# Mutating a minibinder against Methyltransferase type 11

The target is Methyltransferase type 11.

Target sequence: MVEIFKTDISTEKEAKKVKRKLENLFPDYKINFDLEDCDNILRLENNYIDISLVISVLTEHKIEWLGD

Starting binder: SRVEELKKQFKKDLAEFEKSGGLEKGLSPKEMSKLEEYKLLLKEAQEVFASLESEAQIKRAIKNLYIILTEAQGNKHFAAFLRAQIDNLQAALQ

Predicted complex (target, then binder):
């Protein structure tokens, strides 16, 4: 499954930091940022994605899950 | 209906996209090997709109277009076309 979040994470430095944090917590997720889009997209890909846990990890950021 | 208007706008925008150079305009000569991948992504975008039957499906269509867009950023002409389609659908949610 693929899940999409709009974020306020707009710099490569912060995106790399958040990507590393998510990779440590979810080693099987494929995690990518698309900062070329104006909505600063976070893309997660795995067989299962724990949306609530992802949101709880990113409470410092403004994020919007598009699966809902 | 709003869904029919969205589908008509997509067809108009697609025709303009093709007239302005289509997928090939966004590719350097070195990138032409990726043309078939972009053709599949464009087909997926067309199917998002072909399967759009009701306003209840607009949020799902937006998500599916974002997924396609994240795979298409290597082609700026195509990415701009996809962004415009996302903007059209988002405006319709109001």
């Amino acid at each position: 499954m693929v899940e999409i979040f709009k974020t306020d994470i707009s710099t490569e430095k912060e995106a790399k930091k958040v990507k590393r944090k998510l990779e440590n917590l979810f080693p099987d997720y494929k995690i990518n940022f698309d900062l070329e889009d104006c909505d600063n997209i976070l893309r997660l890909e795995n067989n299962y994605i724990d949306i609530s846990l992802v949101i709880s990890v990113l409470t410092e950021h403004k994020i919007e899950w598009l699966g809902d | 209906s709003r869904v029919e208007e969205l589908k008509k706008q997509f067809k108009k925008d697609l025709a303009e996209f093709e007239k302005s150079g289509g997928l090939e305009k966004g590719l350097s000569p070195k990138e032409m090997s990726k043309l078939e991948e972009y053709k599949l992504l464009l087909k997926e975008a067309q199917e998002v709109f072909a399967s759009l039957e009701s306003e209840a499906q607009i949020k799902r269509a937006i998500k599916n277009l974002y997924i396609i867009l994240t795979e298409a950023q290597g082609n700026k002409h195509f990415a701009a076309f996809l962004r415009a389609q996302i903007d059209n659908l988002q405006a319709a949610l109001q």

Every structure and every shift in binding described here comes from computation, with nothing measured at the bench.

## Candidate 1: I67F and L69I

Both mutations are in the binder's third helix, where I67 rests against target V2 and I4, and L69 lies against target D37.

The model makes this candidate far less likely to bind, so the starting design remains the baseline. No reliable placement on the target emerges. A phenyl ring may be too bulky at 67, or a beta-branched residue may sit poorly at 69, but the pair cannot tell us which.

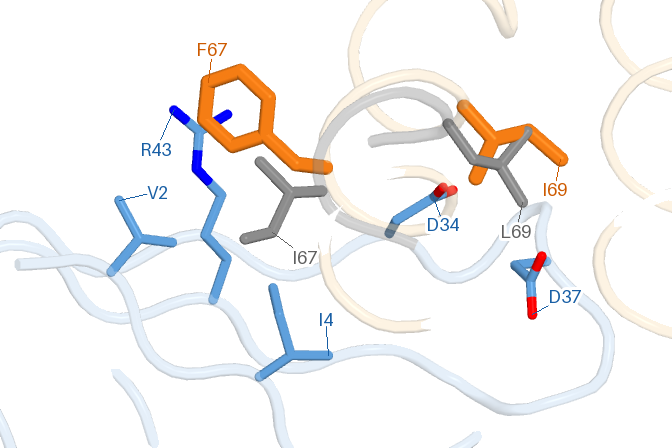
I67F and L69I near target V2, I4 and D37, with old side chains gray, new ones orange and target residues blue. Dashes in these pictures mark polar contacts in a single prediction; the text follows the consensus of the predictions, so the two can differ.

## Candidate 2: A15E and Q73K

Binder A15, in helix 1, has no lasting contact with the target. Loop residue Q73 hydrogen-bonds to target D34 and touches both D34 and E36.

Predicted affinity is about unchanged, and neither mutation is kept. K73 bonds to the backbone of target F33 instead. Binder T70 leaves target I41 to touch and hydrogen-bond with target R43, while binder E71 loses its packing there. These gains and losses may roughly cancel.

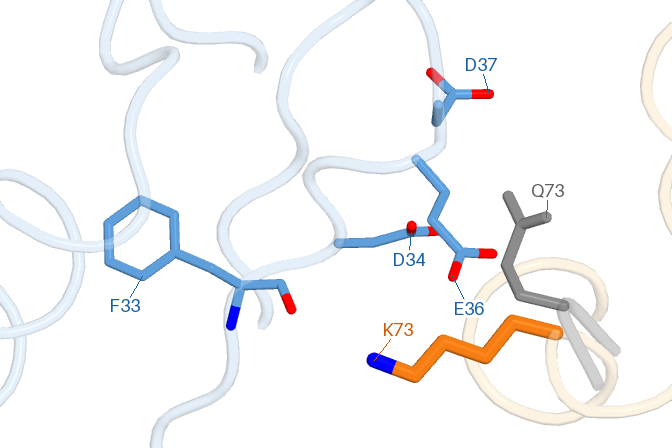
Q73K with target F33, D34, E36 and D37.

## Candidate 3: K59Y and Q73Y

Tyrosines replace binder K59, a helix 3 residue with no regular target partner, and Q73, which meets target D34 and E36.

The pair is computed to be unfavorable, and the baseline stands. Yet Y59 bonds to the backbone of target G67, Y73 keeps the bond to target D34 and reaches D37, and binder K63 gains a bond to the backbone of target L66. Binder T70 shifts as before. These contacts do not explain the decline, a reminder that added hydrogen bonds need not help.

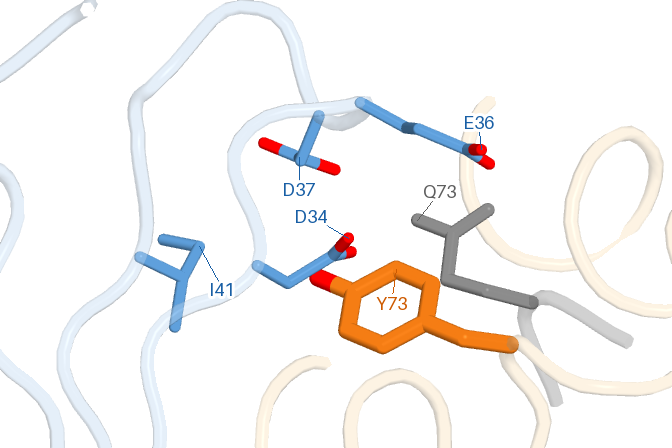
Q73Y beside target D34, E36, D37 and I41.

## Candidate 4: Y66Q and Q73H

Binder Y66, in helix 3, nestles among target I4, K6, D39, I41 and L66 and hydrogen-bonds to D39. It becomes glutamine, while Q73, the partner of target D34 and E36, becomes histidine.

Predicted affinity falls sharply, and both mutations are dropped. The model finds no dependable arrangement of the complex. Losing the aromatic ring is the likelier cause, since glutamine would cover that largely nonpolar patch poorly, although Q73H may contribute.

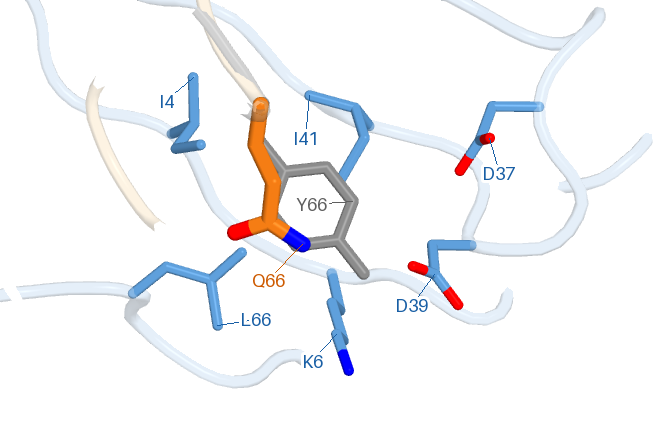
Y66Q amid target I4, K6, D39, I41 and L66.

## Candidate 5: Y38R and Q73K

Binder Y38 sits in helix 2 without a persistent target contact. Its mutation is paired with lysine in place of Q73, next to target D34 and E36.

This one is expected to be a stronger binder and becomes the baseline. R38 finds no steady partner, and K73 again bonds to the backbone of target F33. Binder T70 engages target R43, this time without giving up I41, and binder E71 loses its packing against R43.

Q73K brought no gain alongside A15E, so the accompanying mutation seems to matter. Added positive charge may suit this acidic target better than added negative charge, but the contacts leave that unsettled.

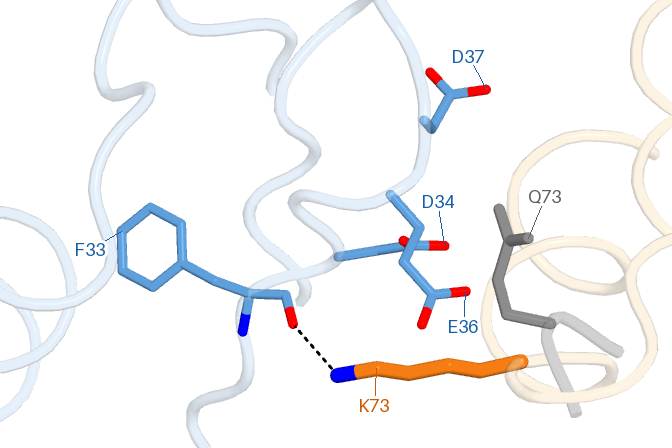
Q73K alongside target F33, D34, E36 and D37.

## Candidate 6: K8R and L69K

Binder K8, in helix 1, does not consistently reach the target. L69 holds a nonpolar side chain against target D37.

The modelled interface improves, and both mutations join the baseline. K69 forms salt bridges with target D34 and D37, R8 stays unengaged, and binder T70 loses contact with target I41. Giving two carboxylates a positive partner is the plausible source of the gain, though L69K is not tested alone.

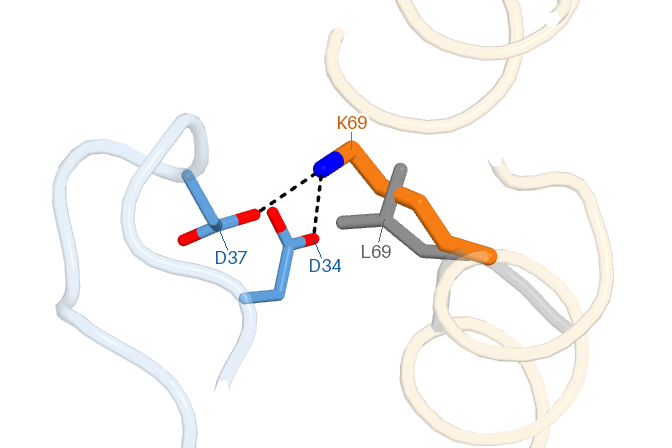
L69K with target D34 and D37.

## Candidate 7: K69Y and T70N

These neighbors in binder helix 3 do different jobs. K69 pairs with target D34 and D37, while T70 leans on target R43 and hydrogen-bonds to it.

Binding becomes far less likely by the model, so the baseline is retained. The predicted complex is too uncertain to yield contacts. Tyrosine cannot replace the salt bridges, and asparagine tends to be a poor helix former, so either could be responsible.

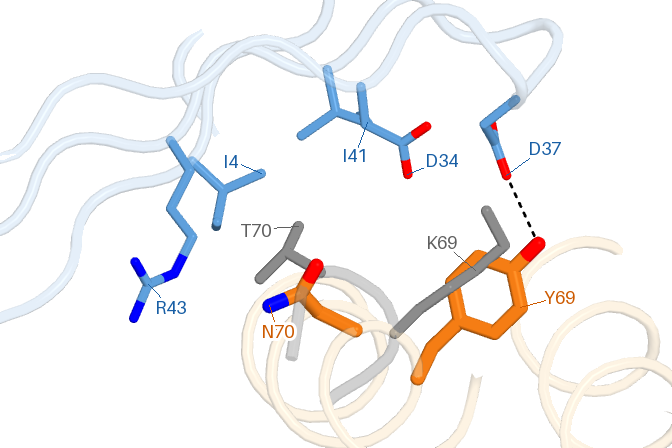
K69Y and T70N near target D34, D37, I41 and R43.

## Candidate 8: S28T and H77Y

Binder S28 is in a loop and H77 is in helix 4. Neither keeps up a contact with the target.

The computed effect is essentially neutral, and the mutations are not carried forward. Both new residues also lack steady partners, which fits the result. Elsewhere, binder K63 bonds to the backbone of target L66 and binder R83 settles against target D37, to no evident benefit.

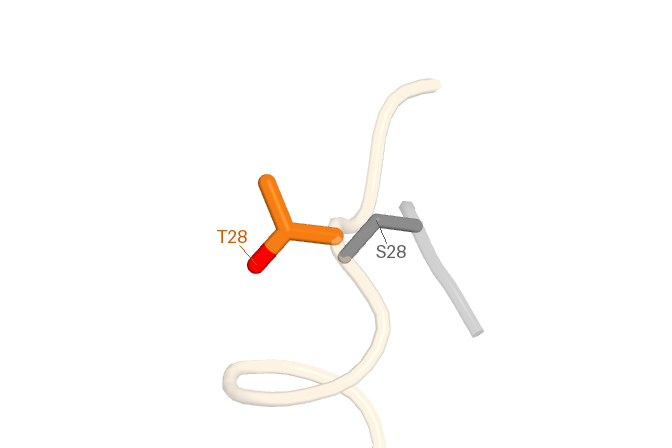
S28T, with no target residue near enough to be drawn.

## Candidate 9: E71P and R83Y

Binder E71, late in helix 3, forms a salt bridge with target R43. From helix 4, R83 bridges to target D37 and D39 and touches C38.

A much weaker binder is expected, and the baseline stays. The model cannot place this candidate with any certainty. Both mutations remove a charge that complements the target, and proline may also distort the helix.

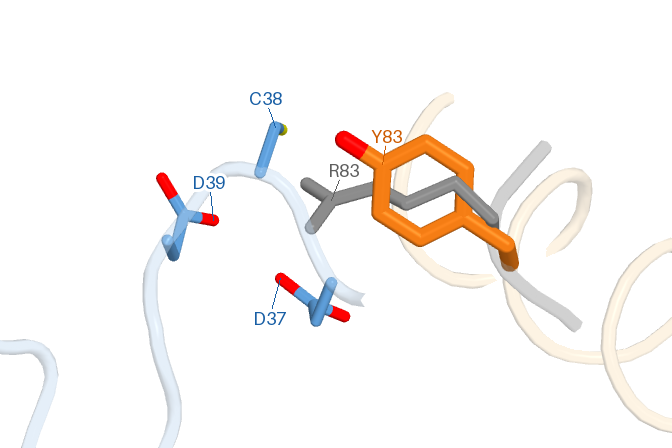
R83Y beside target D37, C38 and D39.

## Candidate 10: Y66D and I67Y

In the baseline, binder Y66 covers target I4, K6, I41 and L66 and bonds to D39. Next to it, I67 covers target V2 and I4.

This combination is computed to be highly unfavorable and is discarded. It gives no trustworthy bound structure. Aspartate would put a negative charge on a nonpolar surface close to target D39, and tyrosine may be too large at 67, as phenylalanine may have been.

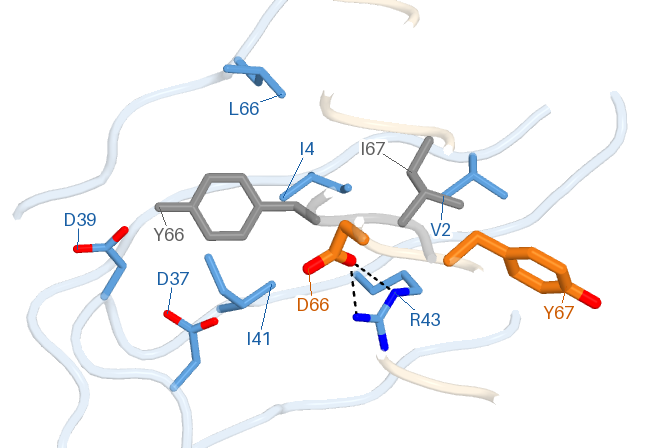
Y66D and I67Y with target V2, I4, D39, I41 and L66.

## Candidate 11: R83L and Q90Y

Both sites belong to binder helix 4. R83 pairs with target D37 and D39 and touches C38, whereas Q90 only grazes target K6.

There is a large fall in predicted affinity, leaving the baseline in place. L83 rests against target D37 without either salt bridge, and Y90 merely brushes target K6 and L66. Binder Y66 gains packing against target D39. The lost charge pairing at 83 is the likeliest explanation, and it would fit the R83Y candidate too.

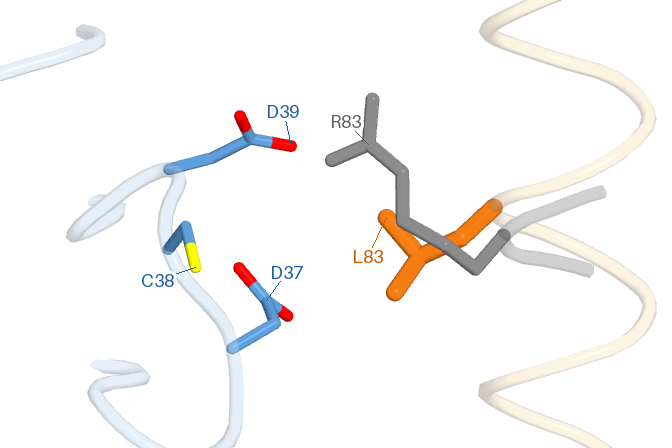
R83L next to target D37, C38 and D39.

## Candidate 12: S20E and A79R

Charged residues replace two small ones, S20 in binder helix 1 and A79 in helix 4. Neither original has a stable target contact.

Predicted affinity rises, making this the new baseline. E20 remains without a partner, but R79 forms salt bridges with target D34 and E36. Arginine's length probably lets it reach an acidic patch that alanine could not. That points to A79R, although the two mutations are not separated.

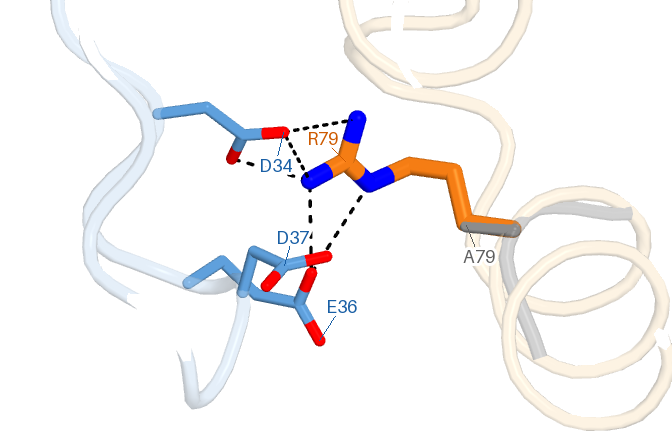
A79R with target D34, E36 and D37.

## Candidate 13: K69Y and K73M

In this baseline, binder K69 forms salt bridges with target D34, E36 and D37. Loop residue K73 no longer holds a steady target contact.

The modelled interface deteriorates badly, and neither mutation is adopted. Y69 touches and hydrogen-bonds to target D37, and M73 lies against target D34. Binder T70 regains target I41, while binder R83 loses target C38. Neutral contacts seem a poor exchange for positive charge beside this acidic stretch, consistent with the earlier K69Y candidate.

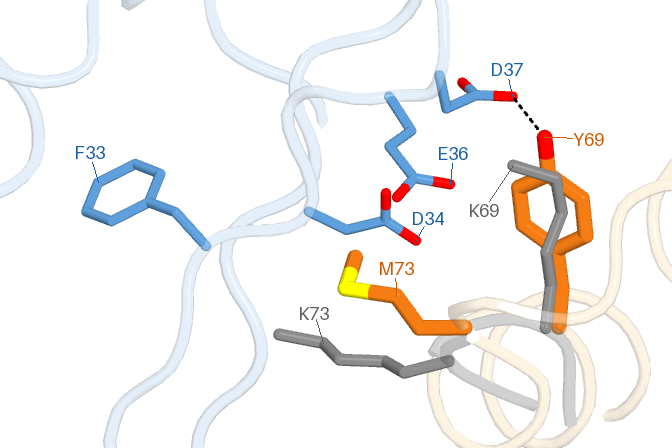
K69Y and K73M near target F33, D34, E36 and D37.

## Candidate 14: K63D and T70Y

On binder helix 3, K63 makes a salt bridge with target E3 and touches target L66. Two turns along, T70 contacts and hydrogen-bonds to target R43.

By the model, this candidate is much less likely to bind, so the baseline holds. No convincing binding geometry appears. Aspartate at 63 could repel target E3, and tyrosine may not fit the space that threonine occupies.

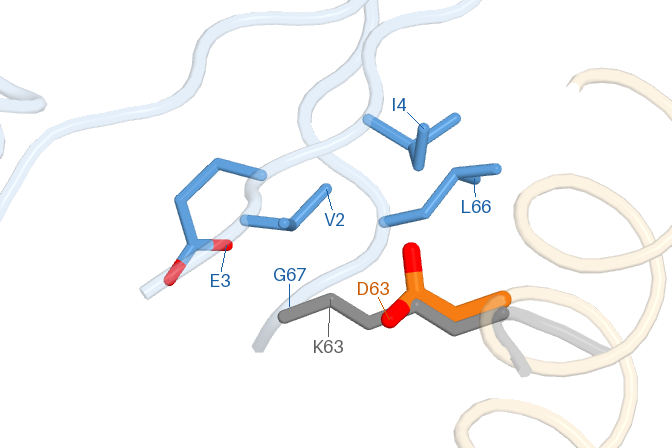
K63D with target V2, E3, I4, L66 and G67.

## Candidate 15: R60M and K63S

Binder R60, in helix 3, only skims target G67 and D68. K63, the partner of target E3 and L66, becomes a small neutral residue.

The pair is computed to be strongly unfavorable and is set aside. S63 still touches target L66 but has no bridge to E3, and M60 makes no lasting contact. Binder K69 also loses its bridge to target D34. Both candidates that alter 63 suggest the E3 pairing matters, though losing the charge at 60 may add to the cost.

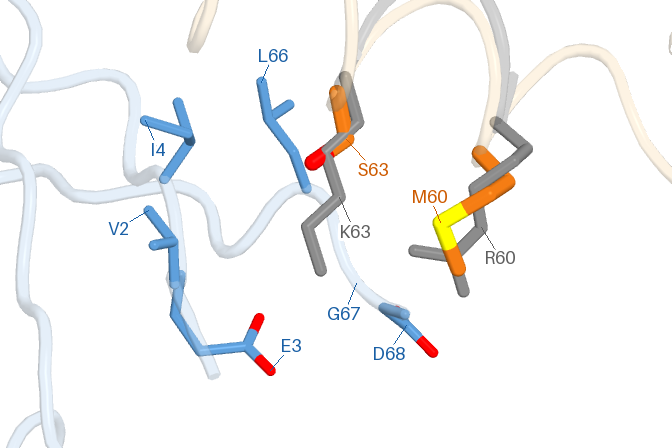
K63S and R60M near target E3, L66, G67 and D68.

## Candidate 16: Y66P and T70E

Proline replaces binder Y66, which spans target I4, K6, I41 and L66 and bonds to D39. Glutamate replaces T70, which hydrogen-bonds to target R43.

Predicted affinity drops steeply, and the baseline is unchanged. The binder's position is too uncertain to say whether E70 could pair with target R43. Proline both removes the ring and interrupts the helix's backbone hydrogen bonding, which could account for the result.

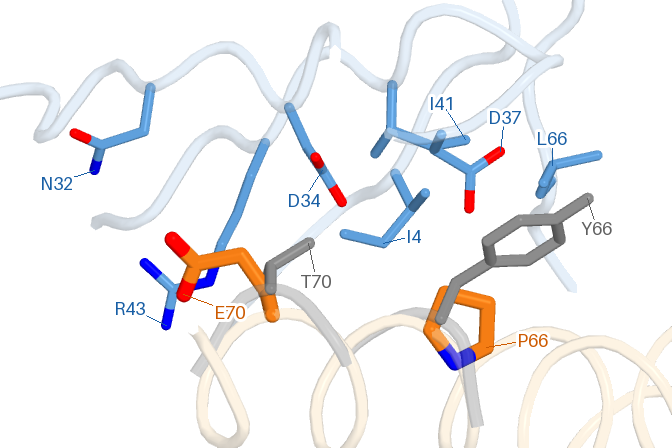
Y66P and T70E with target I4, D34, I41, R43 and L66.

## Candidate 17: Y66I and I67M

Both replacements are hydrophobic. Binder Y66 starts against target I4, K6, I41 and L66, bonded to D39, and I67 starts against target V2 and I4.

The candidate is expected to be a far weaker binder and is not kept. M67 preserves its position's contacts, but I66 reaches only target I4 and I41. Binder K69 switches a salt bridge from target D34 to D39, and binder T70 leaves target R43 for D34. Hydrophobicity alone seems insufficient at 66, where tyrosine's reach and hydroxyl may both count, although I67M could share the blame.

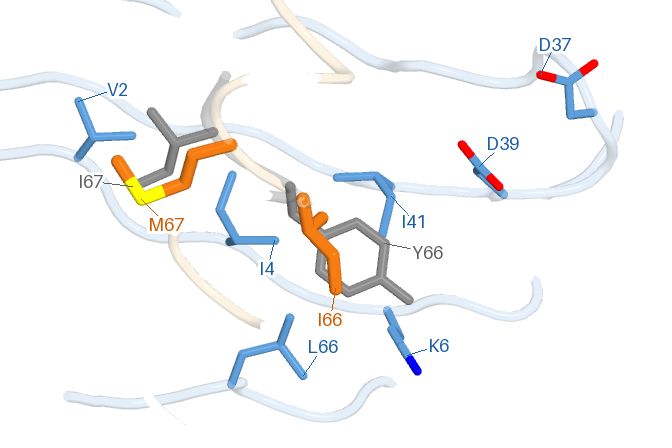
Y66I and I67M among target V2, I4, K6, D39, I41 and L66.

## The final design: K8R, S20E, Y38R, L69K, Q73K and A79R

The best design is candidate 12, which also carries the mutations of candidates 5 and 6. Its predicted affinity is far above that of the start, and its interface is modelled with confidence.

Final sequence: SRVEELKRQFKKDLAEFEKEGGLEKGLSPKEMSKLEERKLLLKEAQEVFASLESEAQIKRAIKNLYIIKTEAKGNKHFRAFLRAQIDNLQAALQ

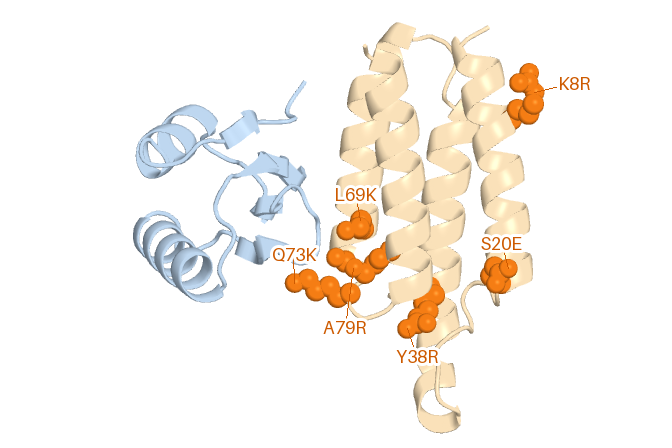
The whole final complex, with the target pale blue, the binder pale orange and side chains that differ from the start as orange spheres.

## What this target wants from a binder

The predictions favor a compact nonpolar anchor on binder helix 3. Tyrosine at 66 covers target I4, K6, I41 and L66 while bonding to D39, and isoleucine at 67 covers target V2 and I4.

Around that anchor, they favor matched charges. Long, positive side chains at binder 69, 79 and 83 meet the target's acidic run of D34, E36, D37 and D39, and binder K63 pairs with target E3. Target R43 is served by a small hydrogen-bonding threonine at binder 70 and an acidic glutamate at 71. Binder R8, E20, R38 and K73 have no steady contacts in the final complex, so their value is uncertain.

The predictions disfavor losing the tyrosine at 66, putting aromatics at 67 or 70, introducing proline into helix 3, and removing positive charge at 63, 69 or 83, even in exchange for new neutral contacts. Because the mutations all come in pairs, each of these preferences is an inference.